# Swaps in an antibody Fv against the arginine repressor

The starting design was an antibody Fv, paired heavy-chain and light-chain variable domains, sitting against helices and neighbouring loops of the arginine repressor. All structures and binding effects described here were computed, not measured.

Target, possibly a single domain: MISLFKELLITAEGSGNIAVLRTPPGAAQFLASSIDQSGLEAILGTIAGDDTVMVISRDPAGGQELAASFLAWSTN

Starting design: VH: QVQLVQSGAEVKKPGASVKVSCKAFGYTFTDYYMHWVRQAPGQGLEWVGWIYPEDGQTKYAQKFQGRVTMTRDTSISTAYMELSRLRSDDTAVYYCARALDEEKLLWMAVWGQGTMVTVSS VL: DIQMTQSPSSVSASVGDRVTIACRASQDIFIGLNWYQQRPGKAPQLLIYAADNLQSGVPSRFSGSGSGTDFTLTINSLQPEDFATYYCQQTLVGPKTFGGGTKLEIK

A model of the two together, with the target as the first chain:
Amino acid sequence: MISLFKELLITAEGSGNIAVLRTPPGAAQFLASSIDQSGLEAILGTIAGDDTVMVISRDPAGGQELAASFLAWSTN
Amino acid sequence: QVQLVQSGAEVKKPGASVKVSCKAFGYTFTDYYMHWVRQAPGQGLEWVGWIYPEDGQTKYAQKFQGRVTMTRDTSISTAYMELSRLRSDDTAVYYCARALDEEKLLWMAVWGQGTMVTVSS
Amino acid sequence: DIQMTQSPSSVSASVGDRVTIACRASQDIFIGLNWYQQRPGKAPQLLIYAADNLQSGVPSRFSGSGSGTDFTLTINSLQPEDFATYYCQQTLVGPKTFGGGTKLEIK
């Protein structure tokens, strides 16, 4: 999963319980599927478009925290 | 060059309040979460909470909810932690810690020197 | 809050030994786990972030491993300056709780 964040994550931003991830065109569903398969209890699920993933946090304010974690994982 | 400088030691009586300051140098203060962590003498680290200086959002550990207030003054790049209704078991060194340098990370890479708060009757 | 359990609470070892410290989370935190070193009388210092990434300036004898709920800090070829207390911390979401610490004593 870490390698996919390094390859595919362009940006991440939190808003309330949502982390919004940007990917190259056509890659969003692949990244989202990997996140869903991780089984993390902190994540309710994901919704993917073509270049955008919404990640839903169980914590009402967890969006920013997840976004920060994903960005850290993508940069080393 | 990135540095956090905290206010000096405090001695307080039970029931009082204390406000600890943490002044940031060498980076854009509003871009990084600021954490507060305490350590009672001879004990381990205890996370108190964080503040995001850009908008003032906070999160506190449940045990401090209702007694701690974290604020900031962005004009002087300074974060504050105020703890009220002090008890003797609040005696500890209080640290501020900034997230890692990049991308608004929540990880504590830069630490202040610590502020000793002593609560005694 | 996510609970972090460290073991052992203390360990004695000789210079040159390999030391392993364990940390367990009460729920799955993936790789949202940091390790800190605290020398006596000093502020803690970040050693490892995201389970296995060494912070800049940390000697290569330190390594982290694990994901999910079980994590390990390993020190290969223990040096005298490694005398310190080590803490894990969950960093995924919610309160960023610490483990209880492991005091490393060098004989």
């Amino acid at each position: 999963m870490i390698s996919l964040f390094k390859e595919l994550l362009i940006t991440a931003e939190g808003s309330g319980n949502i982390a919004v991830l940007r990917t190259p065109p056509g890659a969003a569903q692949f990244l989202a599927s990997s996140i869903d398969q991780s089984g993390l209890e902190a994540i309710l699920g994901t919704i993917a478009g073509d270049d955008t993933v919404m990640v839903i946090s169980r914590d009402p304010a967890g969006g920013q925290e997840l976004a920060a974690s994903f960005l850290a994982w993508s940069t080393n | 060059q990135v540095q956090l400088v905290q206010s000096g030691a405090e001695v307080k009586k039970p029931g009082a309040s204390v406000k600890v300051s943490c002044k940031a140098f060498g980076y854009t203060f509003t871009d990084y979460y600021m954490h507060w962590v305490r350590q009672a003498p001879g004990q381990g680290l205890e996370w108190v909470g964080w503040i995001y200086p850009e908008d003032g959002q906070t999160k506190y550990a449940q045990k401090f909810q209702g007694r701690v207030t974290m604020t900031r003054d962005t004009s002087i790049s300074t974060a504050y932690m105020e703890l009220s209704r002090l008890r003797s078991d609040d005696t500890a060194v209080y640290y501020c810690a900034r997230a890692l340098d990049e991308e608004k990370l929540l990880w504590m890479a830069v630490w202040g020197q610590g502020t000793m708060v002593t609560v005694s009757s | 809050d996510i609970q972090m359990t460290q073991s052992p609470s203390s360990v004695s070892a000789s210079v040159g030994d390999r030391v392993t410290i364990a940390c367990r989370a009460s729920q799955d935190i993936f790789i949202g786990l940091n390790w800190y070193q605290q020398r006596p009388g000093k502020a803690p210092q970040l050693l490892i972030y995201a389970a296995d990434n060494l912070q800049s300036g940390v000697p290569s004898r330190f390594s982290g491993s694990g994901s999910g709920t079980d994590f390990t800090l390993t020190i290969n070829s223990l040096q005298p300056e490694d005398f310190a207390t080590y803490y894990c911390q969950q960093t995924l979401v919610g309160p960023k709780t610490f483990g209880g610490g492991t005091k490393l004593e060098i004989k």

Numbering runs sequentially along each chain, not by an antibody convention. Target Glu65 made a salt bridge with light-chain Lys96 and hydrogen bonds with heavy-chain Trp50 and the backbone of light-chain Gly94. Heavy-chain Tyr33 hydrogen-bonded to target Gln64, and heavy-chain Lys59 paired with target Asp59. Heavy-chain Leu106 and Trp107 lay along the target helix bearing Ala68 and Ala72, while light-chain Phe30 and Ile31 covered a hydrophobic patch of target Met1, Ile2, Leu40 and Trp73.

## Light-chain glycine 32 to asparagine and valine 93 to isoleucine

These swaps were predicted to be strongly advantageous, and both were carried forward. Light-chain Gly32 had only grazed target Trp73, whereas asparagine hydrogen-bonded to it and to target Ser69. Isoleucine kept valine's contact with target Ala42 but left Glu65 and Leu66. The pose shifted, with light-chain Asn53 gaining a hydrogen bond to target Asn76 and light-chain Gly94 losing its own. The added amide plausibly helped, although neither swap was tested alone.

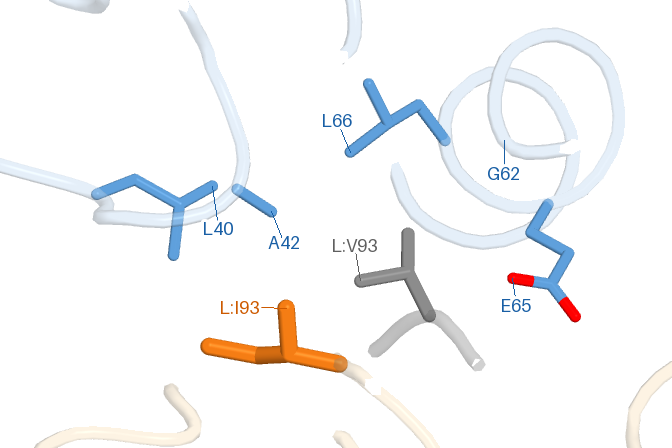
Light-chain valine 93 to isoleucine near target Ala42, Glu65 and Leu66, with the old side chain gray, the new one orange and target residues blue. In every panel, a dashed line is a polar contact in that particular model; the discussion ignores those that don't recur across predictions.

## Heavy-chain leucine 105 to tyrosine

This candidate was predicted to be tolerated but neutral, so leucine stayed. Leucine had rested against target Gln64, Glu65 and Ala68; the larger tyrosine met Ala72 in a shifted pose. Heavy-chain Lys104 gained contacts while heavy-chain Trp50, Lys59 and Trp107 lost some, suggesting an even trade.

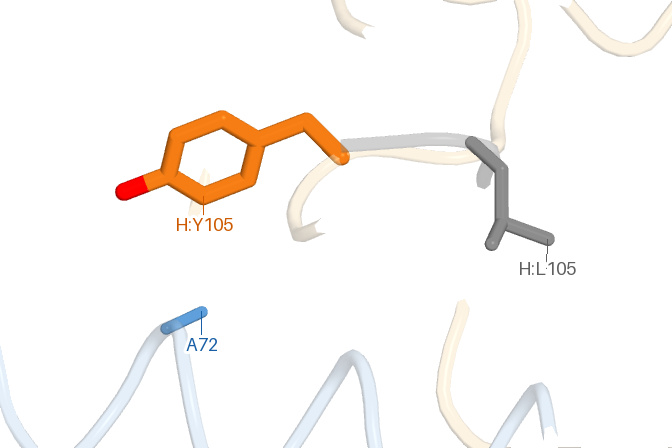
Heavy-chain leucine 105 to tyrosine beside target Ala72, with the old binder laid onto the new pose.

## Heavy-chain tyrosine 33 to arginine and glutamate 103 to serine

Together, these were predicted to be severely damaging. Arginine hydrogen-bonded to target Gln64, which tyrosine now only brushed, and serine lost glutamate's faint contact with target Ala68 and Leu71. Heavy-chain Trp50, Leu105 and Leu106 all lost packing, which may have outweighed the new bond and renewed light-chain contacts with target Glu65.

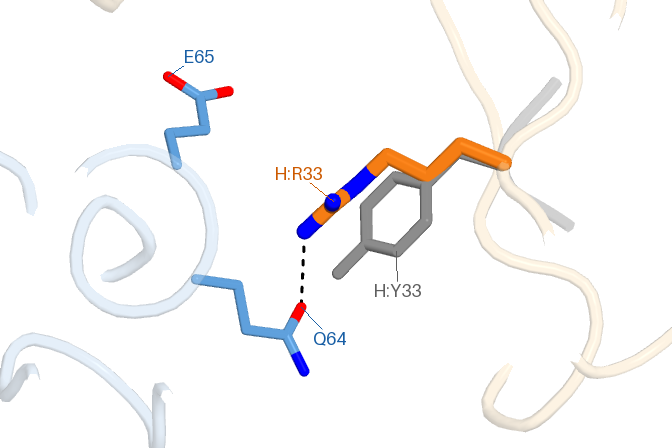
Heavy-chain tyrosine 33 to arginine, with target Gln64 and Glu65.

## Heavy-chain leucine 106 to valine and light-chain phenylalanine 30 to aspartate

The prediction marked this pair as highly damaging. Leucine had packed against target Glu65 and Ala68, and phenylalanine against the hydrophobic patch. The candidate could not be placed reliably, so shorter reach and a charge facing nonpolar groups were only possible causes.

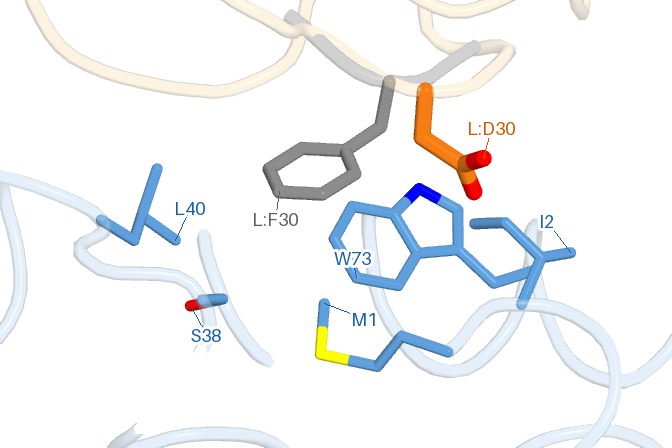
Light-chain phenylalanine 30 to aspartate, laid onto the earlier pose near target Met1, Ile2, Leu40 and Trp73.

## Heavy-chain glutamine 57 to tryptophan and light-chain phenylalanine 30 to tryptophan

This candidate was predicted to be very damaging, and its pose was uncertain. Glutamine had skimmed target Ala61, while phenylalanine had covered the hydrophobic patch. Tryptophan preserves phenylalanine's aromatic character, but its bulk may have fitted poorly at either site.

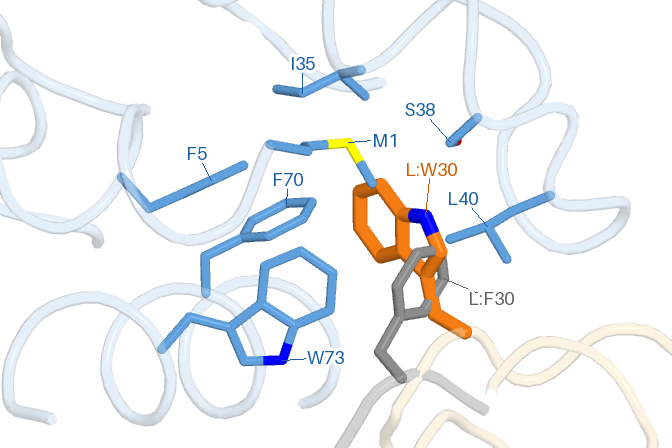
Light-chain phenylalanine 30 to tryptophan among target Met1, Leu40, Phe70 and Trp73.

## Heavy-chain glutamate 103 to arginine and light-chain asparagine 53 to aspartate

A strongly damaging effect was predicted. Arginine found no stable partner where glutamate had grazed the target helix, and aspartate kept asparagine's hydrogen bond to target Asn76. Elsewhere, heavy-chain Trp50 lost its hold on target Glu65, and light-chain Leu92 left target Leu40. Those indirect losses may have mattered, since contacts at the swapped positions explained little.

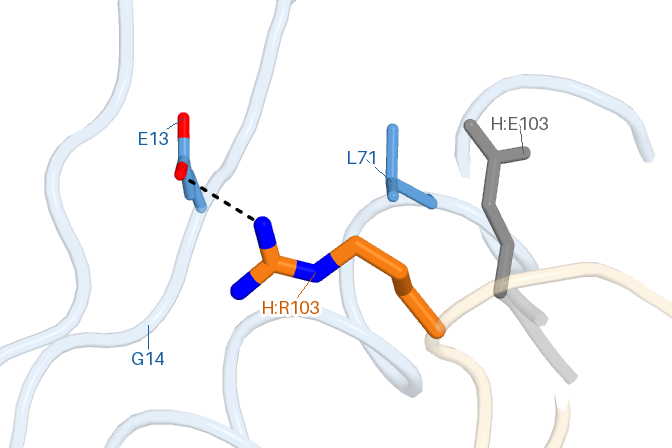
Heavy-chain glutamate 103 to arginine, with target Glu13, Gly14 and Leu71.

## Heavy-chain tryptophan 50 to glutamine

This single swap was predicted to be severely damaging. Glutamine preserved the hydrogen bond to target Glu65 but lacked tryptophan's packing against Ala61 and Glu65. Heavy-chain Leu105 also left target Ala68, although heavy-chain Tyr33 gained a bond to target Gln64. Apparently a hydrogen-bond donor alone could not replace the broad indole ring.

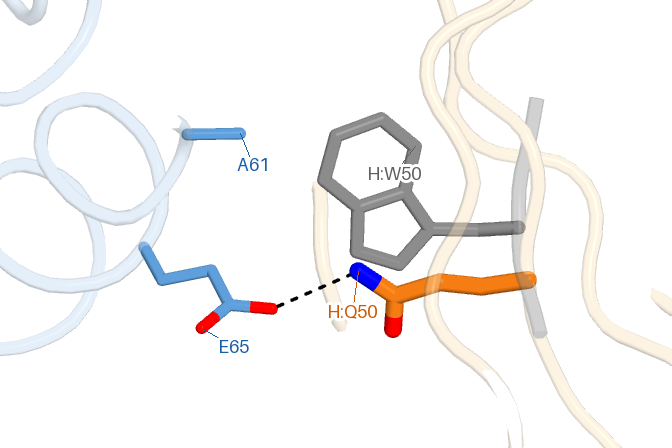
Heavy-chain tryptophan 50 to glutamine beside target Ala61 and Glu65.

## Light-chain threonine 91 to histidine and leucine 92 to histidine

The histidines were predicted to be highly damaging, and no dependable pose emerged. Threonine had lightly touched target Ser69, and leucine had rested on target Leu40. Adjacent polar rings may have crowded the loop or spoiled that hydrophobic contact.

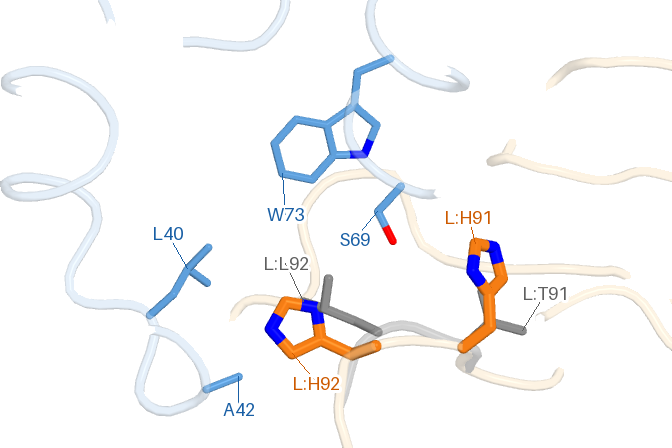
Light-chain threonine 91 and leucine 92, each to histidine, with target Leu40, Ala42, Ser69 and Trp73.

## Light-chain isoleucine 31 to leucine and isoleucine 93 to arginine

Against the best design so far, this pair was predicted to be very damaging. Light-chain Ile31 had contacted target Ile2, Trp73 and Asn76, and light-chain Ile93 had met target Ala42. With no trustworthy pose, the effect of altered branching could not be separated from that of a long, positive side chain.

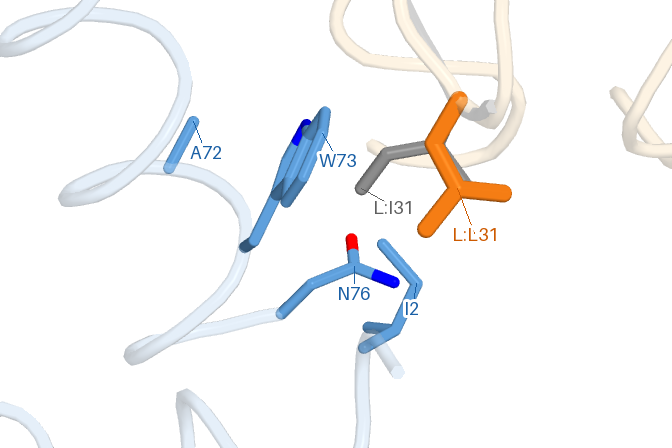
Light-chain isoleucine 31 to leucine, laid onto the earlier pose near target Ile2, Trp73 and Asn76.

## Light-chain asparagine 32 to leucine and lysine 96 to tyrosine

Modelling found these swaps strongly damaging and left the pose unresolved. Leucine's side chain cannot reproduce asparagine's hydrogen bonds to target Ser69 and Trp73, nor can neutral tyrosine replace lysine's salt bridge to target Glu65. Either loss could have contributed.

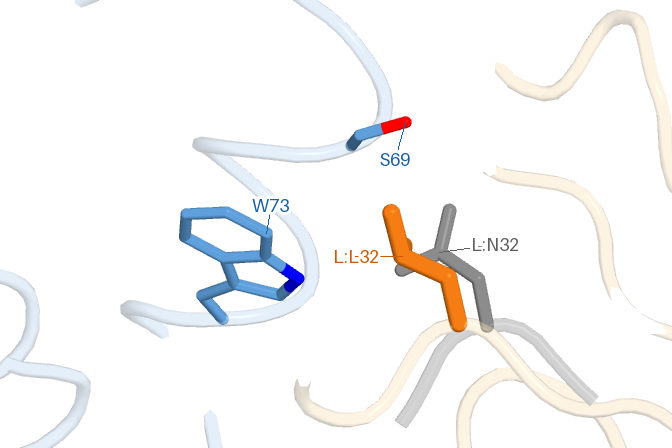
Light-chain asparagine 32 to leucine beside target Ser69 and Trp73.

## Heavy-chain leucine 106 to asparagine and light-chain aspartate 52 to tyrosine

This combination was predicted to be severely damaging. Leucine had lain against target Glu65 and Ala68, while aspartate had just reached target Asn76. Lost nonpolar packing or added bulk might have been responsible, but no reliable structure showed which.

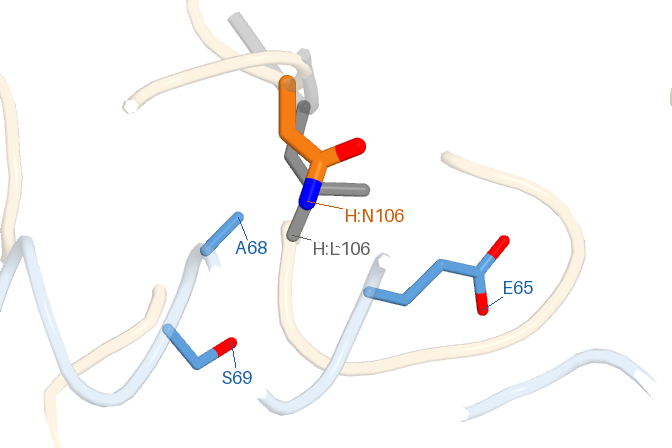
Heavy-chain leucine 106 to asparagine, with target Glu65, Ala68 and Ser69.

## Heavy-chain lysine 59 to arginine and light-chain isoleucine 93 to leucine

These swaps were predicted to be tolerated without gain, leaving the best design so far unchanged. Arginine retained lysine's salt bridges to target Asp59 and Glu65, and leucine, like isoleucine, touched target Ala42. Conserved charge and hydrophobic character probably explained the similar result.

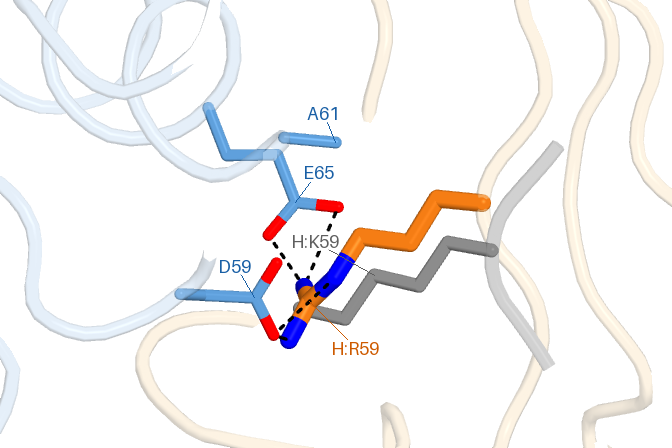
Heavy-chain lysine 59 to arginine near target Asp59, Ala61 and Glu65.

## Light-chain isoleucine 93 to glutamate

The swap was predicted to be advantageous and was kept. Glutamate maintained isoleucine's packing against target Ala42 and added a hydrogen bond to its backbone. Loops often leave backbone amides free for a carboxylate to pair with. That bond seemingly outweighed the nearby negative charge of target Glu41 and the lost contacts of light-chain Phe30 with target Ile2 and light-chain Asn53 with target Asn76.

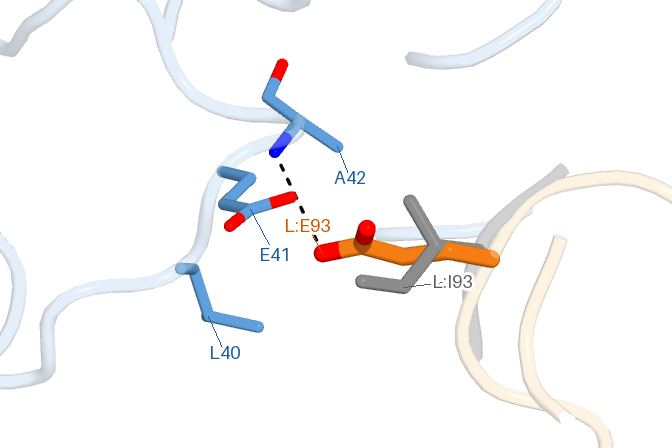
Light-chain isoleucine 93 to glutamate beside target Leu40, Glu41 and Ala42.

## Heavy-chain tyrosine 33 to valine and light-chain threonine 91 to serine

Here the predicted effect was damaging. In the best design so far, tyrosine hydrogen-bonded to target Gln64; short, nonpolar valine made no lasting contact. Serine, like threonine, scarcely met target Ser69, and heavy-chain Trp107 lost packing against target Ala68. The missing tyrosine bond was a plausible cause, though not isolated.

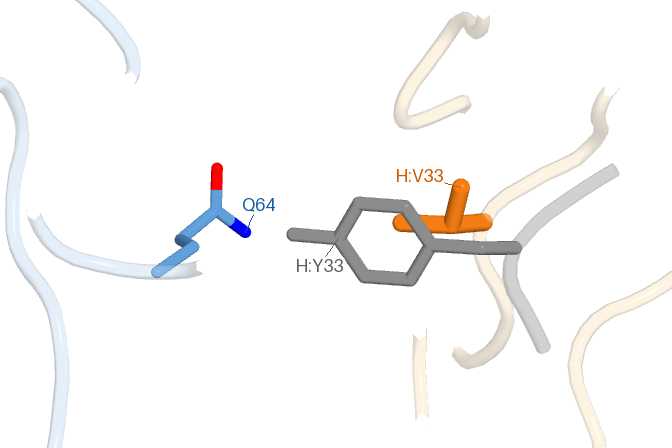
Heavy-chain tyrosine 33 to valine beside target Gln64.

## Heavy-chain leucine 105 to isoleucine and methionine 108 to leucine

This pair was predicted to be advantageous, and both swaps were retained. Heavy-chain Leu105 had packed against target Gln64 and Ala68; isoleucine met Gln64 and Glu65. Neither side chain at heavy-chain position 108 steadily touched the target. Heavy-chain Gln57 gained packing against target Ala61 and light-chain Phe30 regained target Ile2, while heavy-chain Leu106 left target Ala68. Either swap may have subtly reshaped the loop.

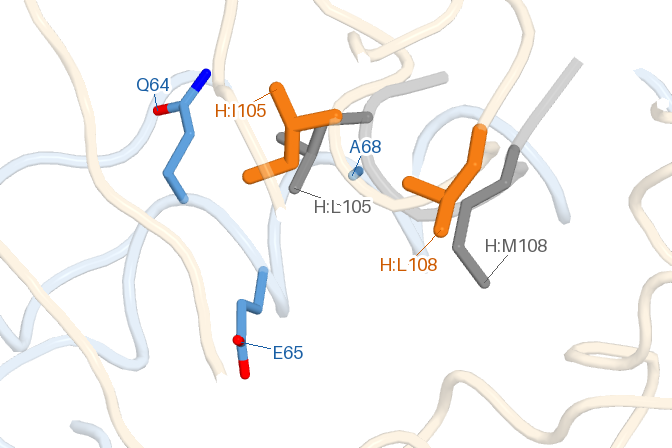
Heavy-chain leucine 105 to isoleucine and methionine 108 to leucine, with target Gln64, Glu65 and Ala68.

## The final design and what the target wants

The best design overall: VH: QVQLVQSGAEVKKPGASVKVSCKAFGYTFTDYYMHWVRQAPGQGLEWVGWIYPEDGQTKYAQKFQGRVTMTRDTSISTAYMELSRLRSDDTAVYYCARALDEEKILWLAVWGQGTMVTVSS VL: DIQMTQSPSSVSASVGDRVTIACRASQDIFINLNWYQQRPGKAPQLLIYAADNLQSGVPSRFSGSGSGTDFTLTINSLQPEDFATYYCQQTLEGPKTFGGGTKLEIK

It carried light-chain Asn32 and Glu93 with heavy-chain Ile105 and Leu108. Together these were predicted to be strongly advantageous over the start, with a confidently modelled interface.

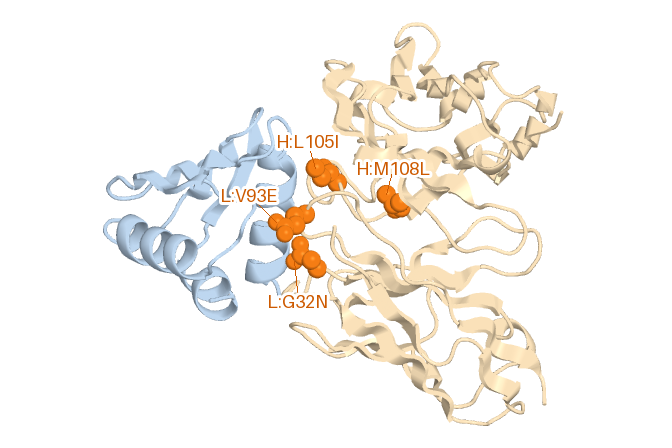
The whole final complex, with the target pale blue, the binder pale orange and side chains that differ from the start as orange spheres.

Around target Glu65, the predictions favored positive charge combined with packing: light-chain Lys96, lysine or arginine at heavy-chain position 59, and the ring of heavy-chain Trp50. Along the same helix, they favored designs with heavy-chain Tyr33 at target Gln64 and aliphatic heavy-chain Ile105 and Leu106.

Over the hydrophobic patch, the preferred designs kept nonpolar light-chain Phe30, Ile31 and Leu92. Hydrogen-bonding side chains bordered it, with light-chain Asn32 reaching target Ser69 and Trp73, and light-chain Glu93 reaching the backbone of target Ala42.

The clearest swap to avoid was heavy-chain tryptophan 50 to glutamine. Less directly, because those swaps came in pairs, the predictions disfavored charge or extra bulk over the hydrophobic patch, a shorter or polar residue at heavy-chain position 106, and removal of established polar partners.